The target is a GntR family transcriptional regulator from Erysipelothrix.

Target sequence: MSLKNSSVAIYRQIIEYFELEIASGRLKAGDRIESIRALALFFKVNPNTVQKALNELERDGLIETDRTNGKFVTDKKDIIKKLRSELGRRYSVVFVEKTKTLGLDLEETLSLLKHEWEVGKDE

Starting antibody Fv, numbered sequentially along VH and along VL: VH: QITLKESGPTLVKPTQTLTLTCTFSGFSLSTEGYEVSWIRQPPGKALEWLASINSRDIKANNPSLKSRLTVTKDTSKNQVVLTMTNMDPVDTATYYCARMPEYPGMQGEGNIWGQGTLVTVSS VL: DIQMTQSPSSLSTSVGDRVTITCRASQDINKYLAWYQQKPGKAPKLLIYAADKLASGVASRFSGSGSGTDFTFTISSLQPEDVATYFCQQGIAYPLTFGQGTKLEIK

The predicted pose of the binder on its target:
Amino acid sequence: MSLKNSSVAIYRQIIEYFELEIASGRLKAGDRIESIRALALFFKVNPNTVQKALNELERDGLIETDRTNGKFVTDKKDIIKKLRSELGRRYSVVFVEKTKTLGLDLEETLSLLKHEWEVGKDE
Amino acid sequence: QITLKESGPTLVKPTQTLTLTCTFSGFSLSTEGYEVSWIRQPPGKALEWLASINSRDIKANNPSLKSRLTVTKDTSKNQVVLTMTNMDPVDTATYYCARMPEYPGMQGEGNIWGQGTLVTVSS
Amino acid sequence: DIQMTQSPSSLSTSVGDRVTITCRASQDINKYLAWYQQKPGKAPKLLIYAADKLASGVASRFSGSGSGTDFTFTISSLQPEDVATYFCQQGIAYPLTFGQGTKLEIK
Repeated sequence: MSLKNSSVAIYRQIIEYFELEIASGRLKAGDRIESIRALALFFKVNPNTVQKALNELERDGLIETDRTNGKFVTDKKDIIKKLRSELGRRYSVVFVEKTKTLGLDLEETLSLLKHEWEVGKDE
Repeated sequence: QITLKESGPTLVKPTQTLTLTCTFSGFSLSTEGYEVSWIRQPPGKALEWLASINSRDIKANNPSLKSRLTVTKDTSKNQVVLTMTNMDPVDTATYYCARMPEYPGMQGEGNIWGQGTLVTVSS
Repeated sequence: DIQMTQSPSSLSTSVGDRVTITCRASQDINKYLAWYQQKPGKAPKLLIYAADKLASGVASRFSGSGSGTDFTFTISSLQPEDVATYFCQQGIAYPLTFGQGTKLEIK
């Protein structure tokens, strides 16, 4: 996979990748995180950038290091639930900012959101 | 006790394909945390990493030799196989297989080397 | 690729002397550096991992230090059985790369 958003620091993009994989359940509690070498190959980035991202994910409690120095998705379900809520909040803040810039009021915005939600279910 | 042993031909003619087998015991590549690496050492020269493979079949090859190398594993036989095409006299070296930790900070017992096998390439 | 430059290439000194070997990485490798000992006709033996951690069963006269790009390997008091070639290896990135080695001899 290549990271392609030049307006966001590469290590932040790696963090956001893992946040979404964990919050969506594509990486499950207890799943092993690949090594720095393997992730650097996968993302096509400097291994120190990967290390920085993994350090931040661990500091935030989303991944944990075991006695063999392997890294795993936390098994603490409350942390994963909190992550889902926080990502939902982040997306909502951006959505609200953009819709207000267009001059949409709350009723209009809710109507559009409900419509797009139903279209997504059909696809 | 963890051991690895290299086996295969000791004499190969130029242009032939070399196939080496690493047979190991005391650990399995069905268990995460380790990879098996192939490393060679020409007489009197530095060590050169060739390829690695881990429990999830993640592979890496030395880019300077990339098109010539294939690494595969048979987890049920505790074997890792290196295939190297188009052999040349400059490829004369002792070939080692080694168990290495996937994470570079893992304890040193993860760096166990086989005894090596000398492969001579000549007509 | 991360290149590992070792110095000196050879060293001759006396039993009991302190031995120092350096290794420089072409880019930041954090602490992900290993030191190996290799005797003639033998496979490399791990001495130090993670720059400063002693491998299991290795004598305490061996030590390592450093982080980033500059690393040092030390034998506090050279013994006759320490005659060997020593080399470093970075483990942060593929391709895994090794120093050229330092041949250690006793005068």

All structures and binding outcomes here are computed predictions, not measurements.

## Candidate 1

VH G105H/VL G91D tightens the predicted hold on the target relative to the starting design. VH Gly105 only grazes target Asn69, whereas histidine hydrogen-bonds to the backbone of target Arg67. VL Asp91 keeps the glycine's backbone hydrogen bond to target Arg37 and may complement its positive charge. Either substitution could be responsible, and both enter the working design.

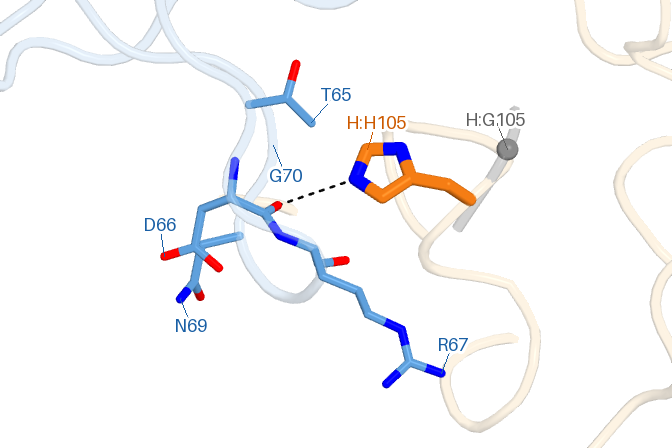
VH G105H near target Asp66, Arg67 and Asn69, with the old residue gray, the new one orange and the target blue. Here and below, any dashes link polar atoms that lie close in one sampled model; some don't hold up in repeat predictions, and the text doesn't count them.

## Candidate 2

With VH E32L/VL I92V, predicted affinity falls. Leucine at VH 32 still rests against target Arg32 but cannot form the glutamate's salt bridge. At VL 92, the shorter valine hardly reaches target Pro47, where isoleucine fits closely. Both losses plausibly matter, and the working design stands.

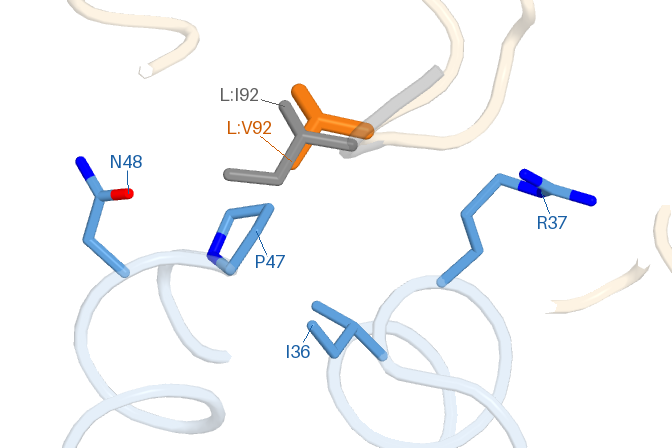
VL I92V beside target Ile36, Arg37 and Pro47.

## Candidate 3

VH R56Y/I58Y is modelled as a severely compromised binder. In the working design, VH Arg56 lies against target Arg32 and forms a salt bridge with target Glu34, which VH Ile58 just brushes. Losing that charge pair while adding two bulky rings may explain the drop, but the tyrosines cannot be placed reliably.

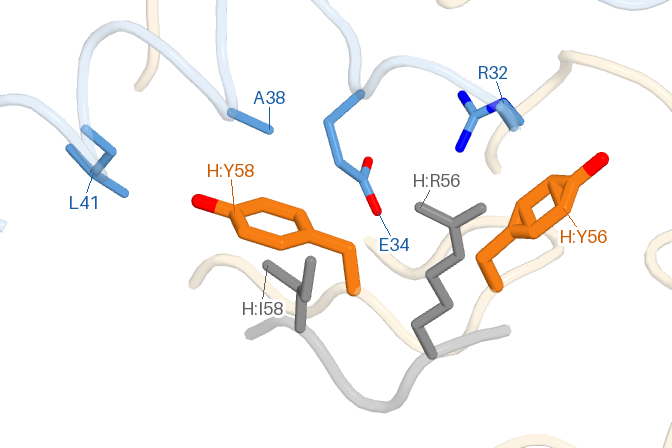
VH R56Y/I58Y with target Arg32, Glu34, Ala38 and Leu41.

## Candidate 4

VH I58R/Y103K leaves the predicted hold much looser. VH Ile58 has little contact to lose, but VH Tyr103 hydrogen-bonds to the target backbone at Ile33 and Glu34 and nestles against target Ser35, Gly70 and Lys71. A flexible, charged lysine probably cannot replace that ring and hydroxyl, although the candidate's geometry is uncertain.

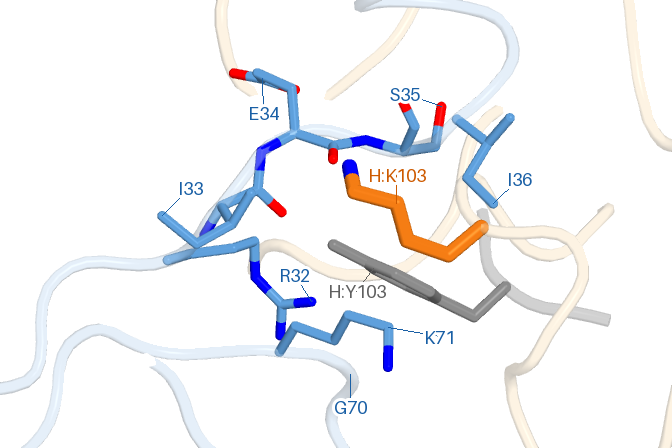
VH Y103K overlaid on the earlier pose, near target Ile33, Glu34, Gly70 and Lys71.

## Candidate 5

With VH G33Y/VL Y32A, computed affinity stays about level. VH Tyr33 leans on target Arg32 and Asn69, where glycine offers almost nothing, but neighbouring VH Glu32 loses its salt bridge to that arginine. Alanine at VL 32 gives up packing with target Ile36 and a hydrogen bond to target Gln51. Gains and losses may cancel, and neither substitution is kept.

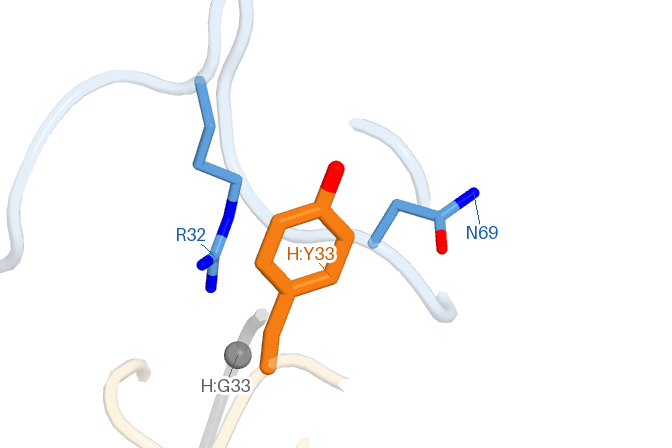
VH G33Y beside target Arg32 and Asn69.

## Candidate 6

VL I92D/Y94R is predicted to be a far weaker binder. It replaces the side chains covering target Pro47 and Arg37, respectively, with charged ones. No dependable arrangement emerges, but aspartate is a poor partner for a nonpolar proline ring, and the new arginine could repel target Arg37.

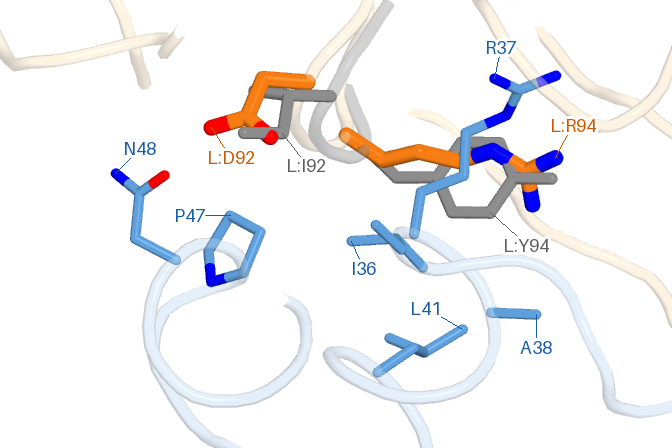
VL I92D/Y94R overlaid on the earlier pose, near target Arg37 and Pro47.

## Candidate 7

VL D28H/Y94Q greatly loosens the modelled hold. In the working design, VL Asp28 makes a backbone hydrogen bond to target Asn48, and VL Tyr94 lies against target Arg37. The new contacts are uncertain. One reading, consistent with the previous candidate, is that this arginine prefers a broad aromatic surface beside it.

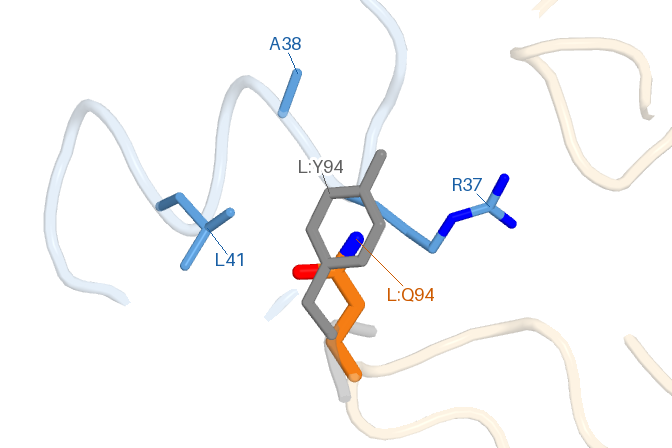
VL Y94Q with target Arg37, Ala38 and Leu41.

## Candidate 8

With VH Y103R/VL Y94D, expected affinity falls sharply, and the binder has no trustworthy placement. The VH tyrosine against target Ser35, Gly70 and Lys71 is gone, as is the VL tyrosine against target Arg37. Aspartate could in principle pair with that arginine, but any such attraction seems too small to offset losing both rings.

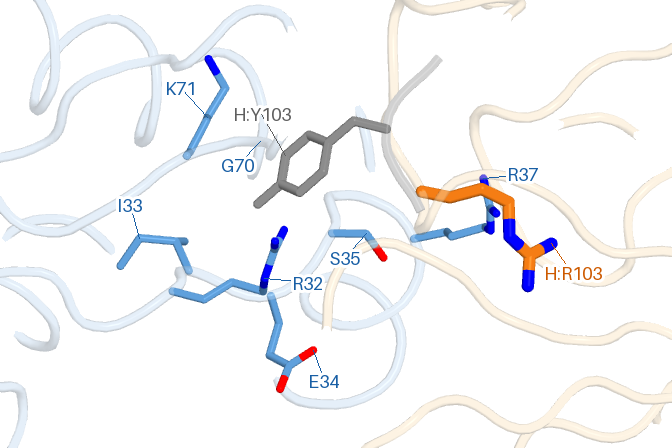
VH Y103R overlaid on the earlier pose, near target Glu34, Ser35, Gly70 and Lys71.

## Candidate 9

VH E35F/M106T behaves as a weaker binder in the prediction. At VH 35, a salt bridge to target Arg37 becomes simple packing. VH Met106 spans target Thr68 and Asn69, while the shorter threonine only skims the latter. VH Glu102 gains a backbone hydrogen bond to target Arg37, apparently too little to compensate.

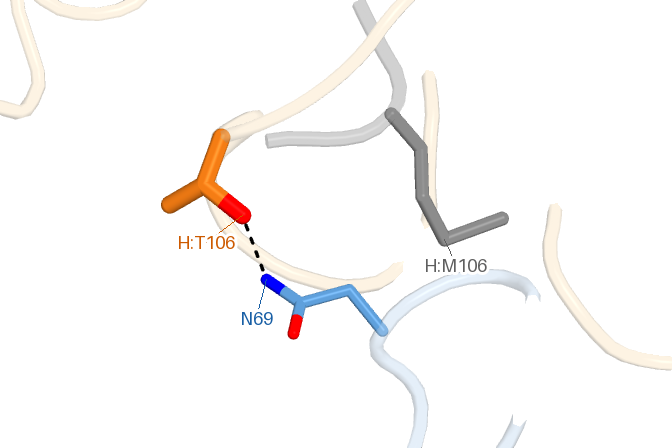
VH M106T near target Asn69, with the old binder overlaid on the new pose.

## Candidate 10

VH P104I/VL N30I makes the predicted hold tighter. VL Asn30 scarcely meets target Asn48 and Gln51, while isoleucine settles against both: polar side chains also offer surfaces for packing. Nearby, VL Asp28 gains a hydrogen bond to target Asn48, though VH Tyr103 loses contacts with target Glu34 and Ser35. VH 104 has no stable target contact either way, so VL Ile30 is the likelier, but unproven, cause. Both substitutions join the working design.

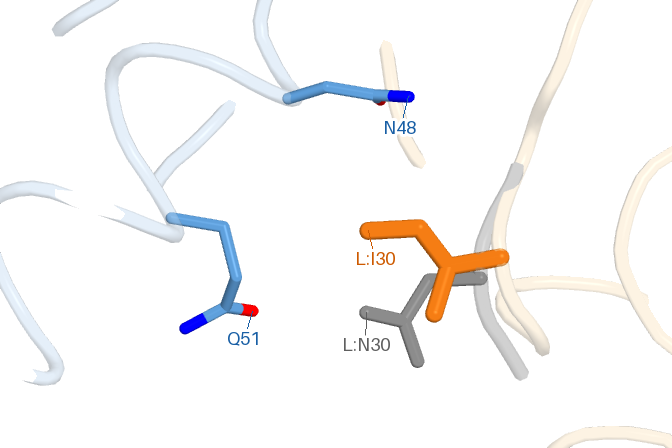
VL N30I beside target Asn48 and Gln51.

## Candidate 11

With VL D28Y/I92F, modelled affinity drops steeply. VL Tyr28 keeps the backbone hydrogen bond to target Asn48 but loses the aspartate's additional one. VL Phe92 still covers target Pro47 and now reaches target Asn48. Across the interface, VH His105 and Met106 lose some contacts, suggesting that the larger rings disturb how the binder sits.

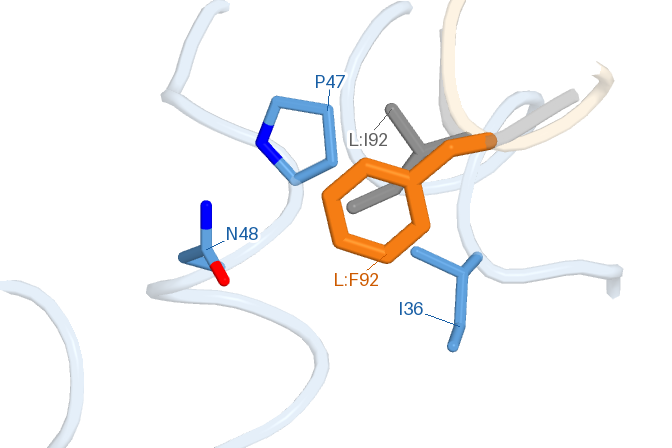
VL I92F with target Ile36, Pro47 and Asn48.

## Candidate 12

VL I30L/I92L is predicted to be a much poorer binder. VL Leu30 retains target Gln51 but lets go of target Asn48, while VL Leu92 stays on target Pro47. Hydrogen bonds disappear from VL Asp28 to target Asn48, and from VH Pro101 and VL Tyr94 to target Arg37. Because leucine and isoleucine differ only in branching, shape appears to matter here beyond hydrophobicity.

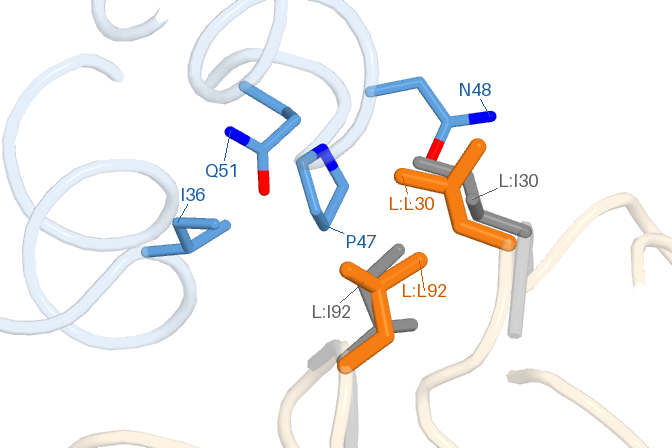
VL I30L/I92L with target Pro47, Asn48 and Gln51.

## Candidate 13

VH H105G/VL D91G, which restores both starting glycines, loosens the computed hold. Without VH His105, hydrogen bonds to the target backbone at Asp66 and Arg67 vanish, along with packing against that arginine. VL 91 keeps its backbone bond to target Arg37. This supports retaining the pair but does not separate their contributions.

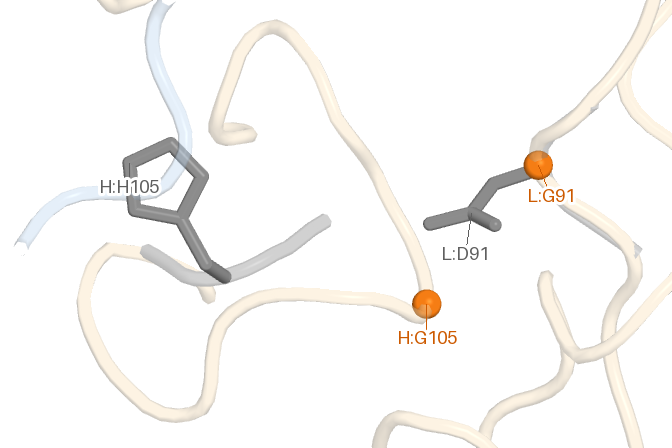
VH H105G/VL D91G, with the old binder overlaid on the new pose and no target residue near enough to draw.

## Candidate 14

With VH E102Y/M106H, predicted affinity declines. VH Tyr102 replaces a like-charge approach to target Glu34 with packing, which looks favourable. However, VH His106 abandons the methionine's contacts with target Thr68 and Asn69, and VH Tyr103 and His105 lose hydrogen bonds to the target backbone. These losses may outweigh the relief from repulsion.

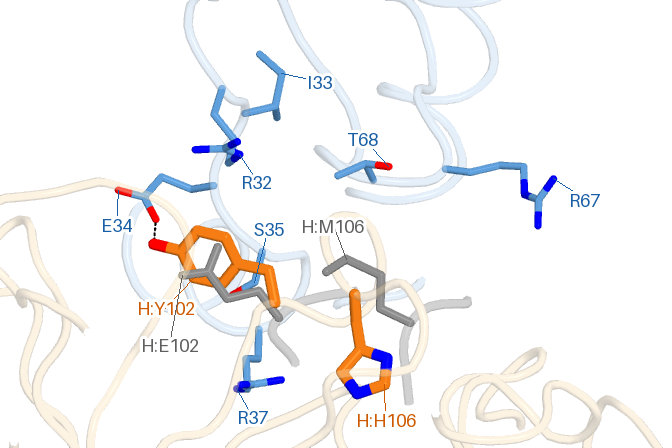
VH E102Y/M106H with target Glu34, Arg67 and Thr68.

## Candidate 15

VH P101R/Q107E is modelled as an improved binder. VH Gln107 has no lasting target contact, whereas glutamate engages target Arg67 through a salt bridge, packing and a hydrogen bond between backbones. VH Arg101 preserves the proline's backbone bond to target Arg37. The new charge pair is a plausible explanation, though the substitutions arrive together. Both are carried into the working design.

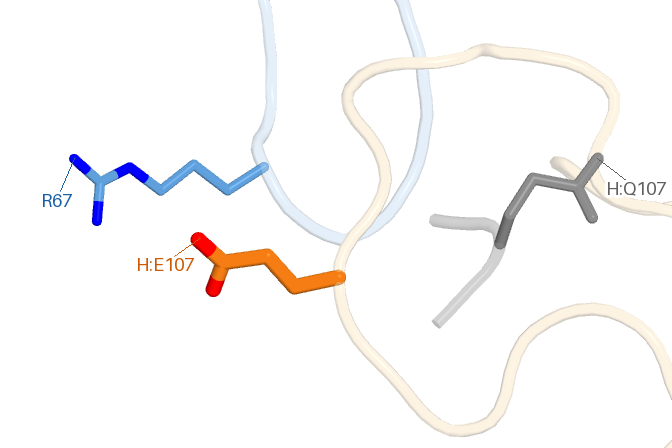
VH Q107E beside target Arg67, with the old binder overlaid on the new pose.

## Candidate 16

VH I58A/VL I30V leaves the expected hold looser. VH Ile58 by now rests against target Glu34, a contact alanine cannot maintain. Valine at VL 30 only brushes target Asn48 and Gln51, where isoleucine packs closely. Both shorter side chains seem to surrender useful surface, and neither is kept.

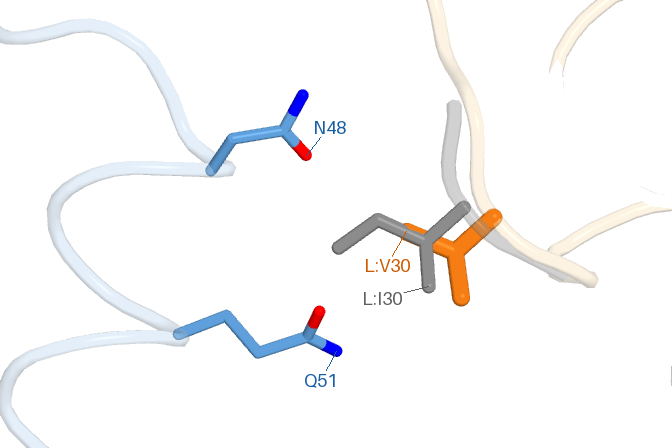
VL I30V near target Asn48 and Gln51.

## Candidate 17

With VH H105G/E107Q, computed affinity falls. VH Gln107 keeps the backbone hydrogen bond with target Arg67 but loses the salt bridge and packing. VH His105 only lightly contacts that arginine in the working design, so the missing charge may matter more than the missing histidine. VL Tyr94 also loses its hydrogen bond to target Arg37. The working design is unchanged.

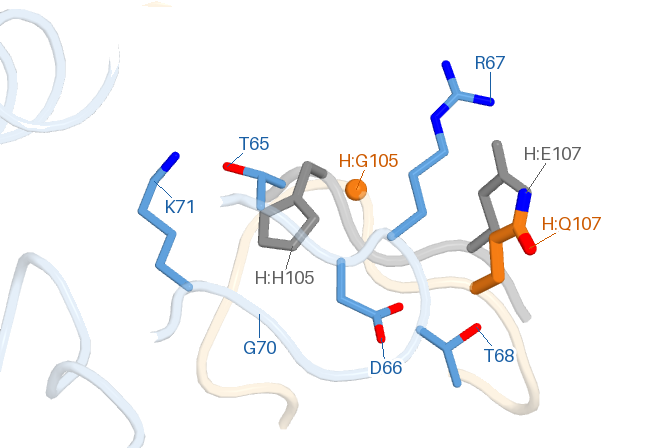
VH H105G/E107Q with target Asp66, Arg67 and Thr68.

## The resulting design

The best design overall is candidate 15, carrying VH P101R/P104I/G105H/Q107E and VL N30I/G91D. It is predicted to bind far better than the starting design, with a confidently modelled interface.

Final sequence: VH: QITLKESGPTLVKPTQTLTLTCTFSGFSLSTEGYEVSWIRQPPGKALEWLASINSRDIKANNPSLKSRLTVTKDTSKNQVVLTMTNMDPVDTATYYCARMREYIHMEGEGNIWGQGTLVTVSS VL: DIQMTQSPSSLSTSVGDRVTITCRASQDIIKYLAWYQQKPGKAPKLLIYAADKLASGVASRFSGSGSGTDFTFTISSLQPEDVATYFCQQDIAYPLTFGQGTKLEIK

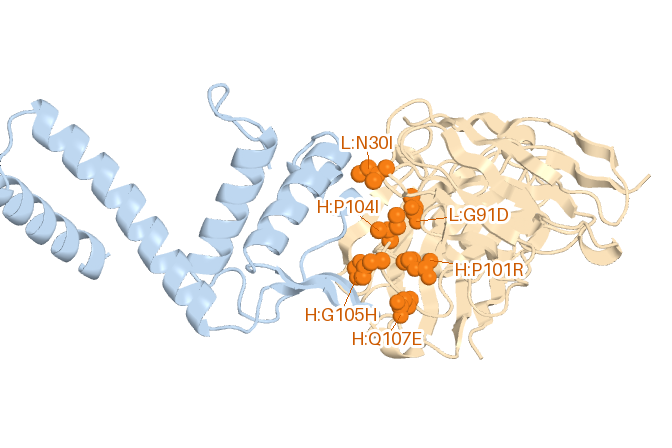
The whole final complex, with the target pale blue, the binder pale orange and side chains that differ from the start as orange spheres.

## What this target wants

The predictions favour acidic partners for the target's arginines: VH Glu32 for Arg32, VH Glu35 for Arg37 and VH Glu107 for Arg67. VH Arg56 supplies the opposite pairing with target Glu34. They also favour tyrosines at VH 103, against target Gly70 and Lys71, and at VL 94, against target Arg37.

Nonpolar side chains appear to need a particular reach and shape: VL Ile30 on target Asn48 and Gln51, VL Ile92 on target Pro47, VH Ile58 on target Glu34, and VH Met106 on target Thr68 and Asn69. VL Asp28, hydrogen-bonded to target Asn48, and the pair VH His105 and VL Asp91 are also preferred.

Since substitutions come in pairs, each single-position preference is an inference. Taken together, the predictions argue against removing these salt bridges, exchanging either key tyrosine for a charged or amide side chain, shortening the packing residues, or treating leucine and valine as equivalents of the VL isoleucines.